Interviewer: The target is a bacterial protein containing a methylated-DNA-[protein]-cysteine S-methyltransferase DNA binding domain: MAKHSDELAQQILTVVDLIPRGQVASYGQVARLAGLPQHARLVGYVLKQLDAGADLPWHRVINSQGKIGLGKLDDDGANVQQQKLLAEGVAVIAGKIDLKKYQWKG

The starting binder is a nanobody, numbered sequentially along its chain: QWQLVESGGGLVQAGGSLRLSCTASGFTVSNYVNGWYRQTAGNEREWVAFIFSTGYIVYADSVKGRFTISRDNAKNTVYLQMNSLKPEDTAVYYCATDESGDLGPLSWGQGTPVTVSS

The predicted pose of the binder on its target:
């Protein structure tokens, strides 16, 4: 039974769900806001387990250098994270996002 | 300075068990994320398991139900109990610690080889 893992995953996903459209957050930022400092790797693990079609904004989570890193692909092999960010007006150039412009203040 | 020393590797028959140990010095393991990676020849290191400062544990799908990570804070040591070993588990196993907590570089041990004979 994974009840401890379910609780921390829920805390993380609650924070992810709060990231506004058109903005991004780092893994460490999500972890800190979830009350789990030093758990950035757990954030990555939780988001990696989600289906690409999951109904929450996992695509808005990027690393502290502004790079997309969740390698979910659509049926044509295109990067789903990049496509979702572009659809929200977030510029992704060579897999990188300008954090000065797009990072969530939360 | 931070050091990680692995031990417990060796040769074992398929279906057997081994317990790997990783003793840390220079820091307290319970304050950080610790884990195990493994590497086969010609491949990148793959993660196996992590234990977080909260006690939360994650496993790679390939080892779930067979491997158990744990730690003994009094001995400042992280363990990997490997049961029901398969030839595919043959690799060099590395202990790792995440110093930054924000996906920075891991601190590594020197590795302990594990060979599972068919």
């Amino acid at each position: 039974m994974a009840k401890h893992s379910d609780e921390l995953a829920q805390q993380i996903l609650t924070v992810v769900d709060l990231i506004p459209r058109g903005q991004v957050a780092s893994y460490g930022q999500v972890a800190r806001l979830a009350g789990l400092p030093q758990h950035a790797r757990l954030v990555g693990y939780v988001l990696k387990q989600l289906d690409a079609g999951a109904d929450l904004p996992w695509h808005r989570v990027i690393n502290s250098q502004g790079k997309i890193g969740l390698g979910k692909l659509d049926d044509d092999g295109a990067n789903v994270q990049q496509q979702k960010l572009l659809a929200e007006g977030v510029a992704v150039i060579a897999g990188k996002i300008d954090l000065k412009k797009y990072q969530w203040k939360g | 300075q931070w050091q990680l020393v692995e031990s417990g590797g060796g040769l074992v028959q398929a279906g057997g068990s081994l317990r790997l140990s990783c003793t840390a010095s220079g820091f307290t393991v319970s304050n950080y994320v610790n884990g195990w990676y493994r590497q086969t020849a010609g491949n990148e290191r793959e993660w196996v398991a992590f234990i977080f400062s909260t006690g939360y544990i994650v496993y790679a799908d390939s080892v779930k139900g067979r491997f158990t990570i744990s730690r003994d804070n009094a001995k400042n040591t992280v363990y990997l109990q490997m049961n029901s070993l398969k030839p595919e588990d043959t690799a060099v196993y590395y202990c790792a610690t995440d110093e930054s907590g924000d996906l920075g570089p891991l601190s590594w041990g020197q590795g302990t080889p594990v060979t599972v004979s068919s």

How does it sit?

Designer: All structures and effects here come from comparing computed models, not from measurement. The binder's Phe50, Phe52, Leu103 and Leu106 surround target Arg41, which forms a salt bridge with binder Asp98. Nearby, the binder's Trp47, Tyr56 and Val58 cover a helical patch made of target Leu8, Leu42 and Tyr45.

Interviewer: Round one changes binder asparagine 31 to aspartate and aspartate 98 to serine. The first grazes target Gln38, and the second pairs with Arg41. Would skipping this variant mean missing a better binder?

Designer: No, predicted binding falls sharply, and no reliable pose emerges. Losing the charge opposite target Arg41 is a plausible cause.

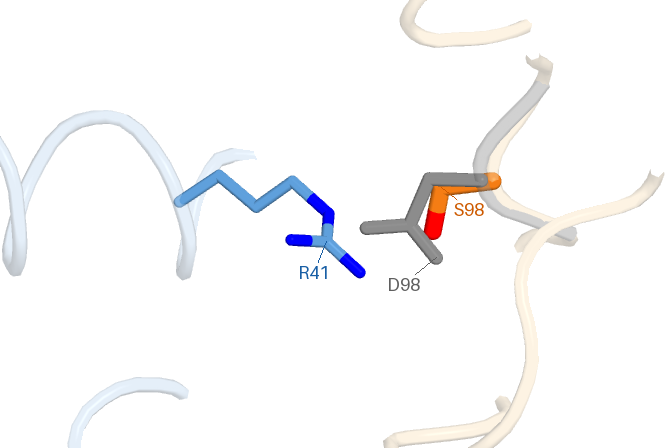
Aspartate 98 to serine beside target Arg41, with the old side chain gray, the new one orange and the target blue. Here and below, any dashes link polar atoms that lie close in one sampled model; the text follows the consensus of the predictions, so the two can differ.

Interviewer: Consider valine 58 to isoleucine and leucine 103 to glycine. The valine touches target Tyr45, the leucine Tyr27, Ala40 and Arg41. Does binding rise, fall or hold?

Designer: It rises greatly in the prediction, making this the template, the design that later mutations build on. Ile58 still meets target Tyr45, and Gly103's backbone hydrogen-bonds to target Arg41, though binder Asp102 loses its bond to target Gly28. Isoleucine may fill the hydrophobic patch better, while glycine may let CDR3 settle.

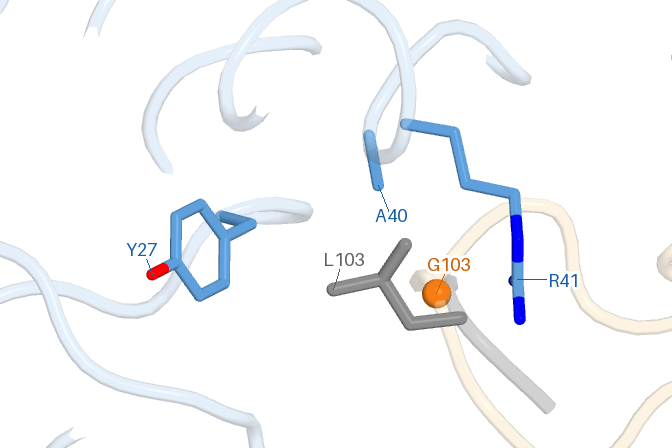
Leucine 103 to glycine, with target Tyr27, Ala40 and Arg41.

Interviewer: Summarise serine 53 to valine with glycine 55 to methionine. The serine skims the target's Pro37 to His39 loop, and the glycine has no steady partner.

Designer: Predicted binding is about the same, so the template stays. Val53 rests against target Gln38, apparently to little benefit, and Met55 finds no lasting contact.

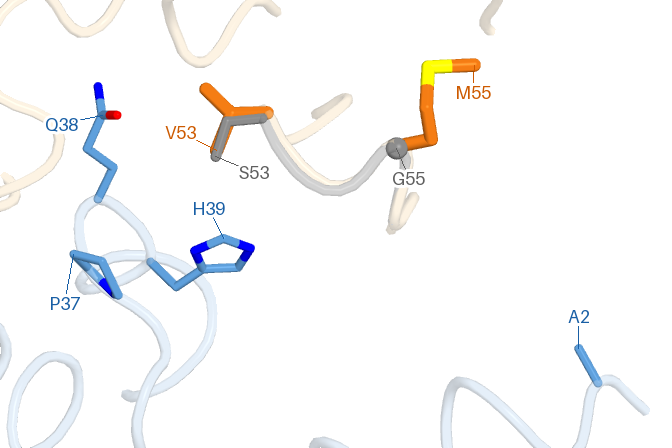
Serine 53 to valine and glycine 55 to methionine, with target Pro37, Gln38 and His39.

Interviewer: Next come asparagine 34 to methionine, at a site without steady target contact, and that loop-skimming serine 53 to asparagine. Would one anticipate weaker binding?

Designer: No, better binding is expected, and this becomes the template. Asn53 lies against target Gln38, which gains a hydrogen bond from binder Val33's backbone. Met34 makes no steady contact, so any contribution from it is probably indirect.

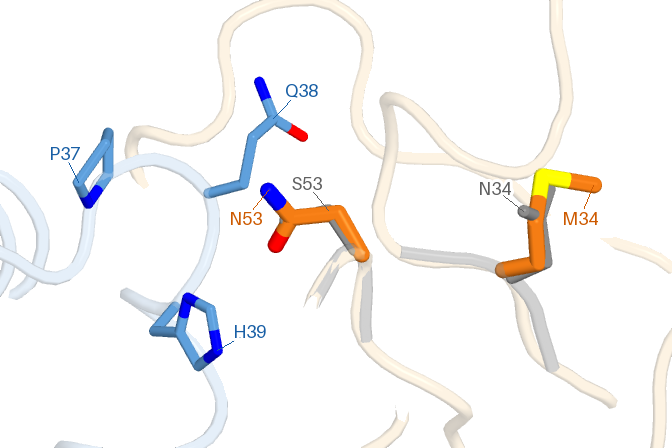
Serine 53 to asparagine and asparagine 34 to methionine, with target Pro37, Gln38 and His39.

Interviewer: Binder Val33 now makes that bond, and Tyr59 grazes target Tyr45. Would valine 33 to aspartate with tyrosine 59 to valine be better or worse?

Designer: Far worse in the model, with no dependable pose. Either mutation might disturb the packing that supports the binding loops.

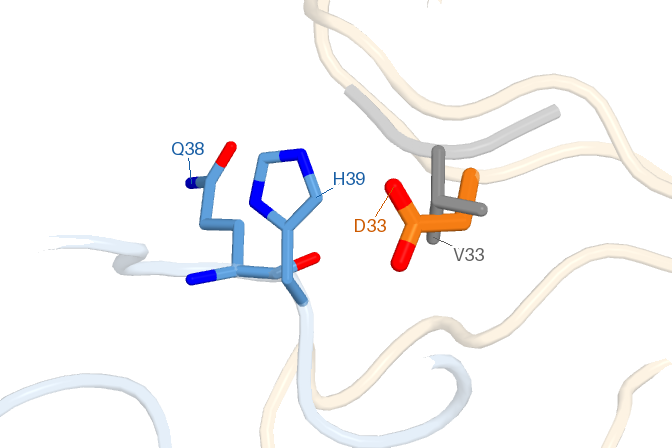
Valine 33 to aspartate, with target Gln38 and His39.

Interviewer: Take phenylalanine 52 to arginine and aspartate 98 to isoleucine. The ring contacts target His39, Arg41 and Leu42, and the aspartate pairs with Arg41. Is binding expected to be kept, gained or lost?

Designer: A large loss is expected, and the pose is uncertain. Adding positive charge near target Arg41 while removing its negative partner probably works against the interface twice.

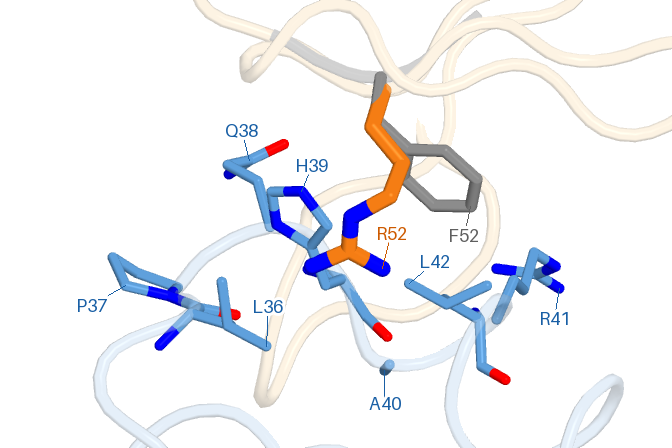
Phenylalanine 52 to arginine, with target residues Leu36 through Leu42.

Interviewer: Binder Tyr32 and Glu99 both brush target Gln38. Would skipping tyrosine 32 to asparagine with glutamate 99 to aspartate mean missing an improvement?

Designer: No, computed binding declines. Neither shorter side chain keeps steady contact, and target Gln38 hydrogen-bonds to binder Asn53 instead of Val33. The longer originals may help seat this edge.

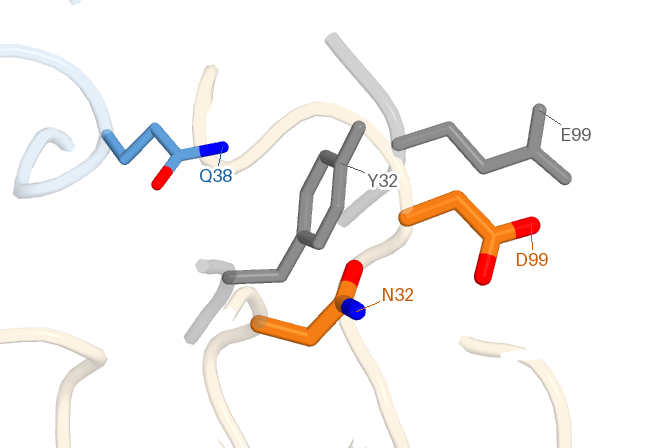
Glutamate 99 to aspartate and tyrosine 32 to asparagine, with target Gln38.

Interviewer: Consider that same tyrosine 32 to leucine, plus glycine 104 to leucine. The glycine's backbone bonds to target Arg41. Does this raise, lower or preserve binding?

Designer: It lowers predicted binding steeply. Leu32 still brushes target Gln38, but Leu104 hardly reaches target Arg41, which also loses binder Leu106 while gaining a bond to binder Tyr37. A side chain at 104 probably distorts CDR3.

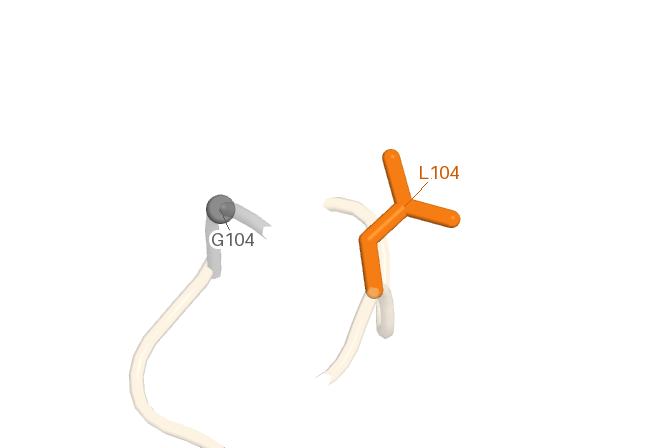
Glycine 104 to leucine, with no target residue close enough to draw.

Interviewer: Sum up glycine 101 to serine with aspartate 102 to isoleucine. The glycine skims target Gln38 to Ala40, and the aspartate now forms a salt bridge with target Arg32.

Designer: Much reduced binding is predicted, without a trustworthy pose. Isoleucine cannot pair with that arginine, which may explain part of the drop.

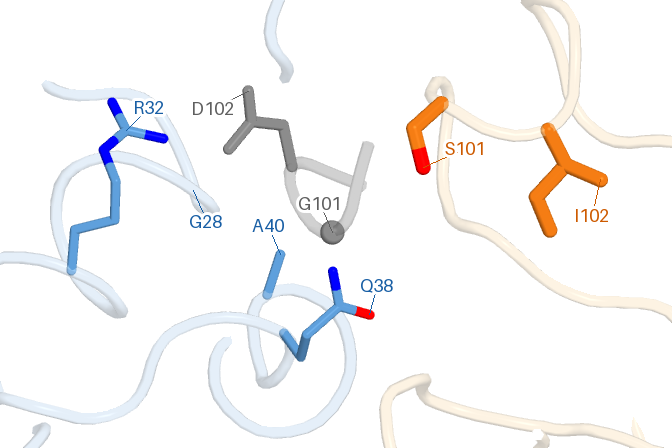
Aspartate 102 to isoleucine and glycine 101 to serine, with target Gly28, Arg32, Gln38 and Ala40.

Interviewer: Binder Asn53 meets target Gln38, and Ile58 meets target Leu42 and Tyr45. Should asparagine 53 to phenylalanine with isoleucine 58 to valine bind less well?

Designer: Yes, far weaker binding is anticipated, and no convincing pose appears. The ring may crowd the target loop, while valine offers less hydrophobic surface.

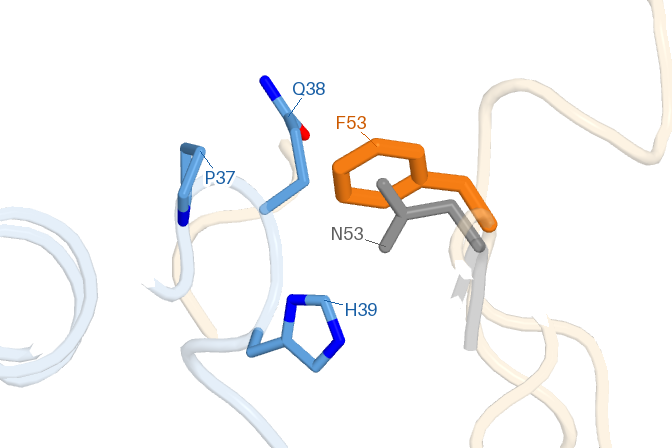
Asparagine 53 to phenylalanine, with target Pro37, Gln38 and His39.

Interviewer: Would tyrosine 32 to phenylalanine and tyrosine 59 to phenylalanine help or hurt? They lightly touch target Gln38 and Tyr45, respectively.

Designer: Neither, by prediction, so the template stands. Both light contacts persist, suggesting the hydroxyls matter little.

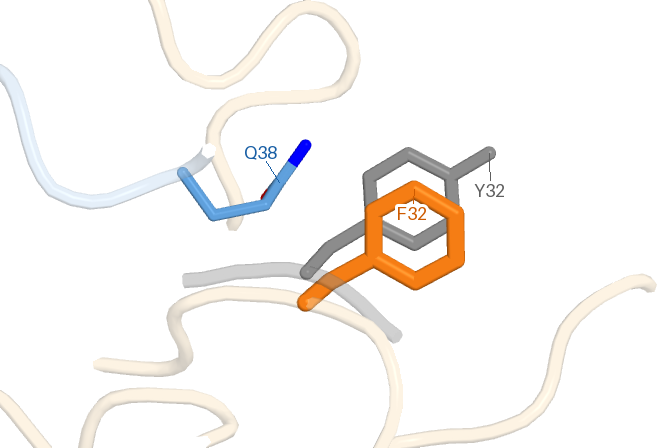
Tyrosine 32 to phenylalanine, with target Gln38.

Interviewer: Now asparagine 53 to serine and threonine 54 to serine. The asparagine leans on target Gln38, while the threonine both touches and hydrogen-bonds to target His39. Is binding kept, gained or lost?

Designer: It is expected to be kept, and the template is unchanged. Ser54 retains the bond to target His39. Ser53 only skims the loop, and binder Val33's backbone bond disappears, so that bond seems dispensable.

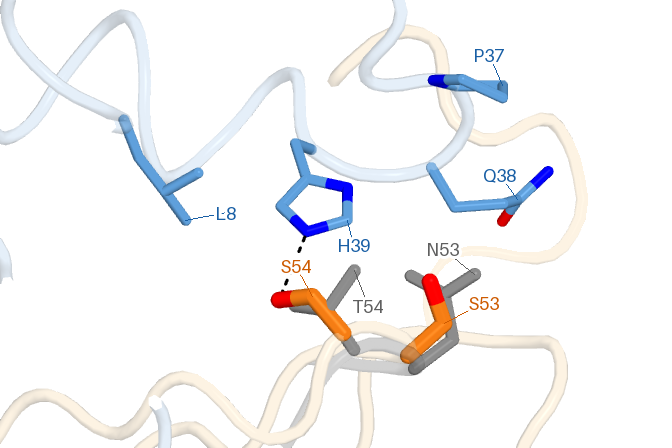
Threonine 54 to serine and asparagine 53 to serine, with target Leu8, Pro37, Gln38 and His39.

Interviewer: Binder Thr54 bonds to target His39, and Gly103 now only grazes target Ala40 and Arg41. Would omitting threonine 54 to isoleucine with glycine 103 to isoleucine forfeit a better binder?

Designer: No, modelled binding drops heavily. Ile54 touches target His39 without the hydrogen bond. Ile103 reaches target Tyr27, Ala40 and Arg41, while binder Asp102 trades its salt bridge for bonds to target Ser26 and Gly28. The added contacts apparently cannot repay those losses.

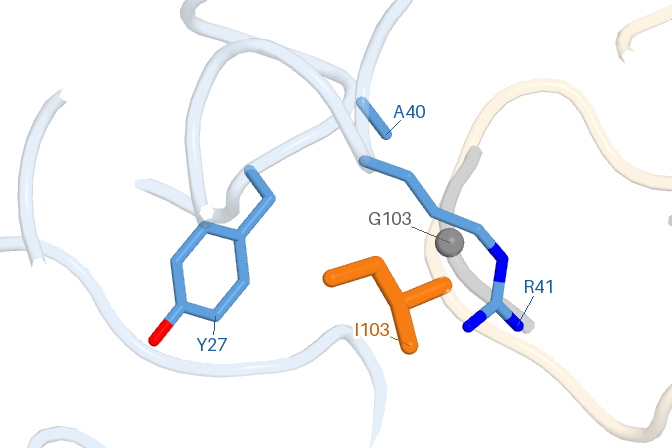
Glycine 103 to isoleucine, with target Tyr27, Ala40 and Arg41.

Interviewer: Consider isoleucine 58 to asparagine and aspartate 102 to glutamate. The first covers target Leu42 and Tyr45, and the second pairs with Arg32. Does binding rise, fall or hold?

Designer: It falls a long way in the prediction, leaving no reliable pose. Polar asparagine probably suits the hydrophobic patch poorly, and glutamate's extra length may misplace the charge.

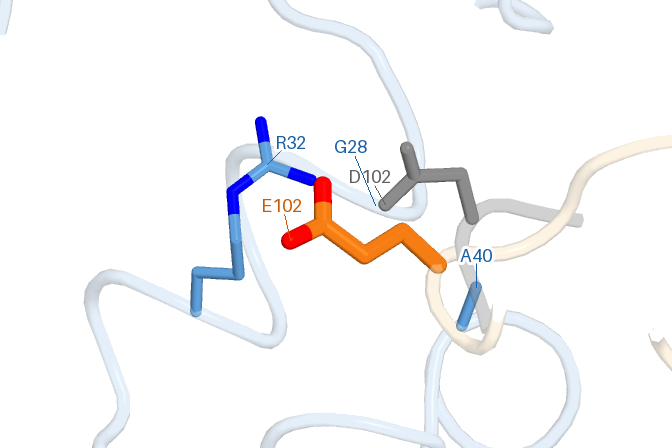
Aspartate 102 to glutamate, with target Gly28, Arg32 and Ala40.

Interviewer: Summarise threonine 54 to asparagine with glycine 103 to phenylalanine, again starting from the bond to target His39 and light contact with Ala40 and Arg41.

Designer: Reduced binding is predicted. Asn54 keeps both interactions with target His39. Phe103 lies against target Tyr27, Ala40 and Arg41, and binder Asp102 bonds to target Gly28, as it does with leucine or isoleucine at 103. Bulk there may impose a less favorable loop shape.

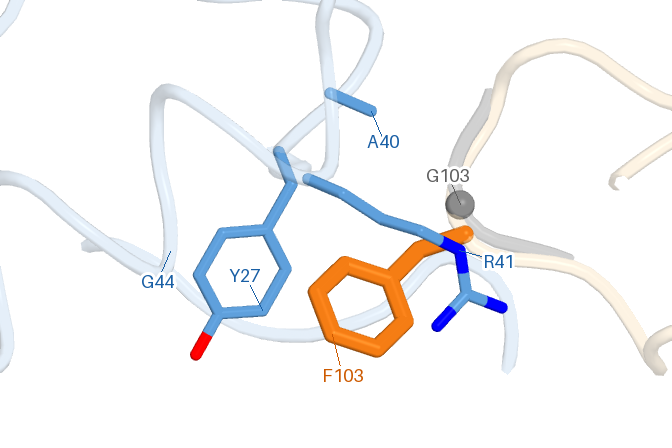
Glycine 103 to phenylalanine, with target Tyr27, Ala40, Arg41 and Gly44.

Interviewer: Binder Tyr56 bonds to target Ser5's backbone and covers target Leu8 and Leu42, while Asp98 pairs with target Arg41. Would one anticipate weaker binding from tyrosine 56 to tryptophan with aspartate 98 to glycine?

Designer: Yes, much weaker binding is expected, with the pose unresolved. Every replacement of Asp98 fares this way, implicating the salt bridge, although each comes with another mutation.

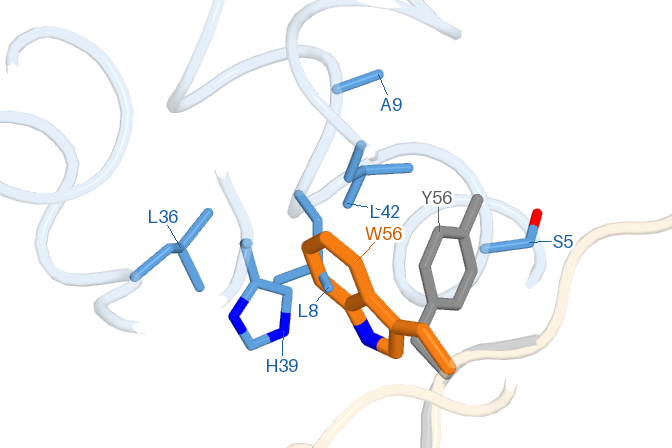
Tyrosine 56 to tryptophan, with target Ser5, Leu8, His39 and Leu42.

Interviewer: Would that same tyrosine 56 to valine, with glycine 104 to methionine, be better or worse? The glycine supplies a backbone bond to target Arg41.

Designer: Far worse, as computed. Val56 retains only target Leu42. Met104 meets target Gln65 instead of Arg41, and binder Leu106 leaves that arginine too. This echoes leucine at 104, though the lost ring may also matter.

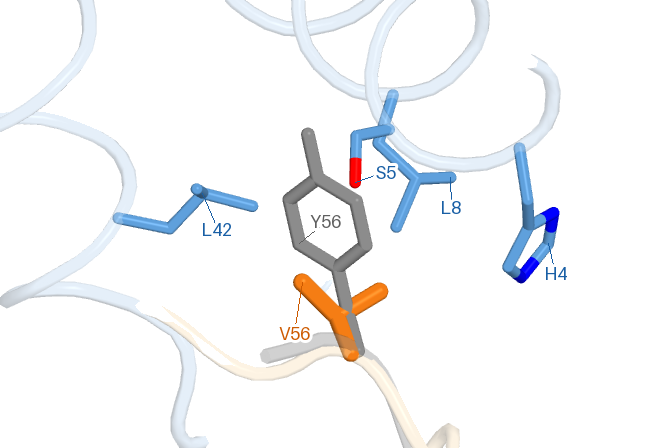
Tyrosine 56 to valine, with target His4, Ser5, Leu8 and Leu42.

Interviewer: Take glutamate 99 to glutamine and glycine 101 to tyrosine. Both originals brush target Gln38, the glycine also His39 and Ala40. Is binding kept, gained or lost?

Designer: A large loss is predicted. Gln99 still brushes target Gln38, and Tyr101 reaches target Tyr27 and Ala40. However, binder Asp102 leaves target Arg32 for Ser64, and binder Gly104 loses its backbone bond. The ring probably pushes CDR3 out of position.

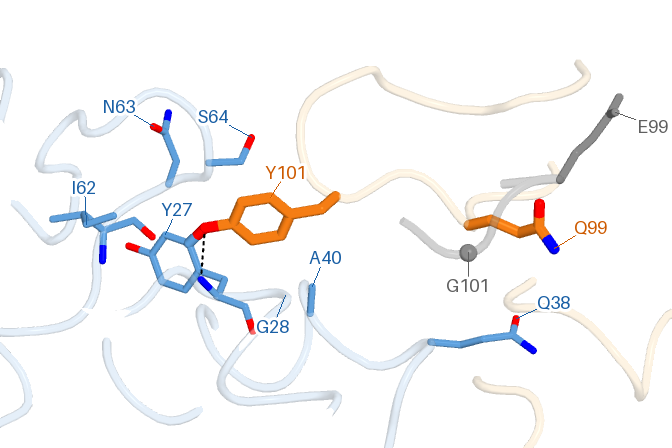
Glycine 101 to tyrosine and glutamate 99 to glutamine, with target Tyr27, Gln38, Ala40 and Ser64.

Interviewer: Which design ranks best overall?

Designer: The round four template, carrying asparagine 34 to methionine, serine 53 to asparagine, valine 58 to isoleucine and leucine 103 to glycine. It is predicted to bind far better than the start, with moderate confidence in its interface.

Its sequence is: QWQLVESGGGLVQAGGSLRLSCTASGFTVSNYVMGWYRQTAGNEREWVAFIFNTGYIIYADSVKGRFTISRDNAKNTVYLQMNSLKPEDTAVYYCATDESGDGGPLSWGQGTPVTVSS

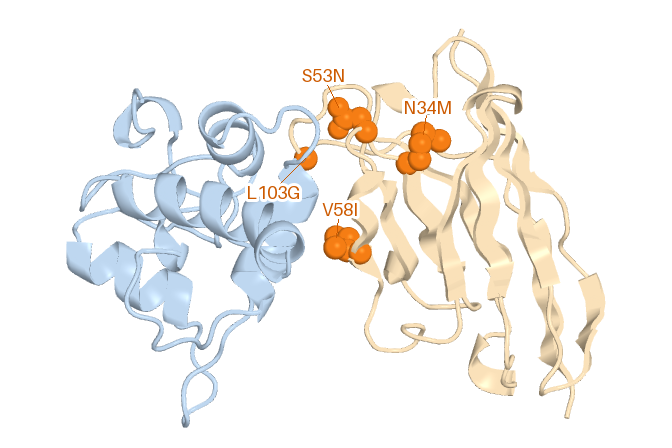
The final complex, with the target pale blue, the binder pale orange and side chains that differ from the start as orange spheres.

Interviewer: What does this target want from a binder?

Designer: Mutations come in pairs here, so individual roles are inferred. The predictions favor aspartates at binder positions 98 and 102, facing target Arg41 and Arg32. They favor hydrophobic cover from Trp47, Phe50, Phe52, Tyr56, Ile58 and Leu106 over the target's Leu8, Arg41, Leu42 and Tyr45. Along the target's Gln38 and His39 loop, they favor an aromatic ring at binder position 32, a modest side chain at 53 and a small hydrogen-bonding one at 54. They also favor glycines at 101, 103 and 104. The changes to avoid, on these predictions, are removing either aspartate, making position 58 polar, and adding bulk to CDR3, even where that bulk creates new contacts.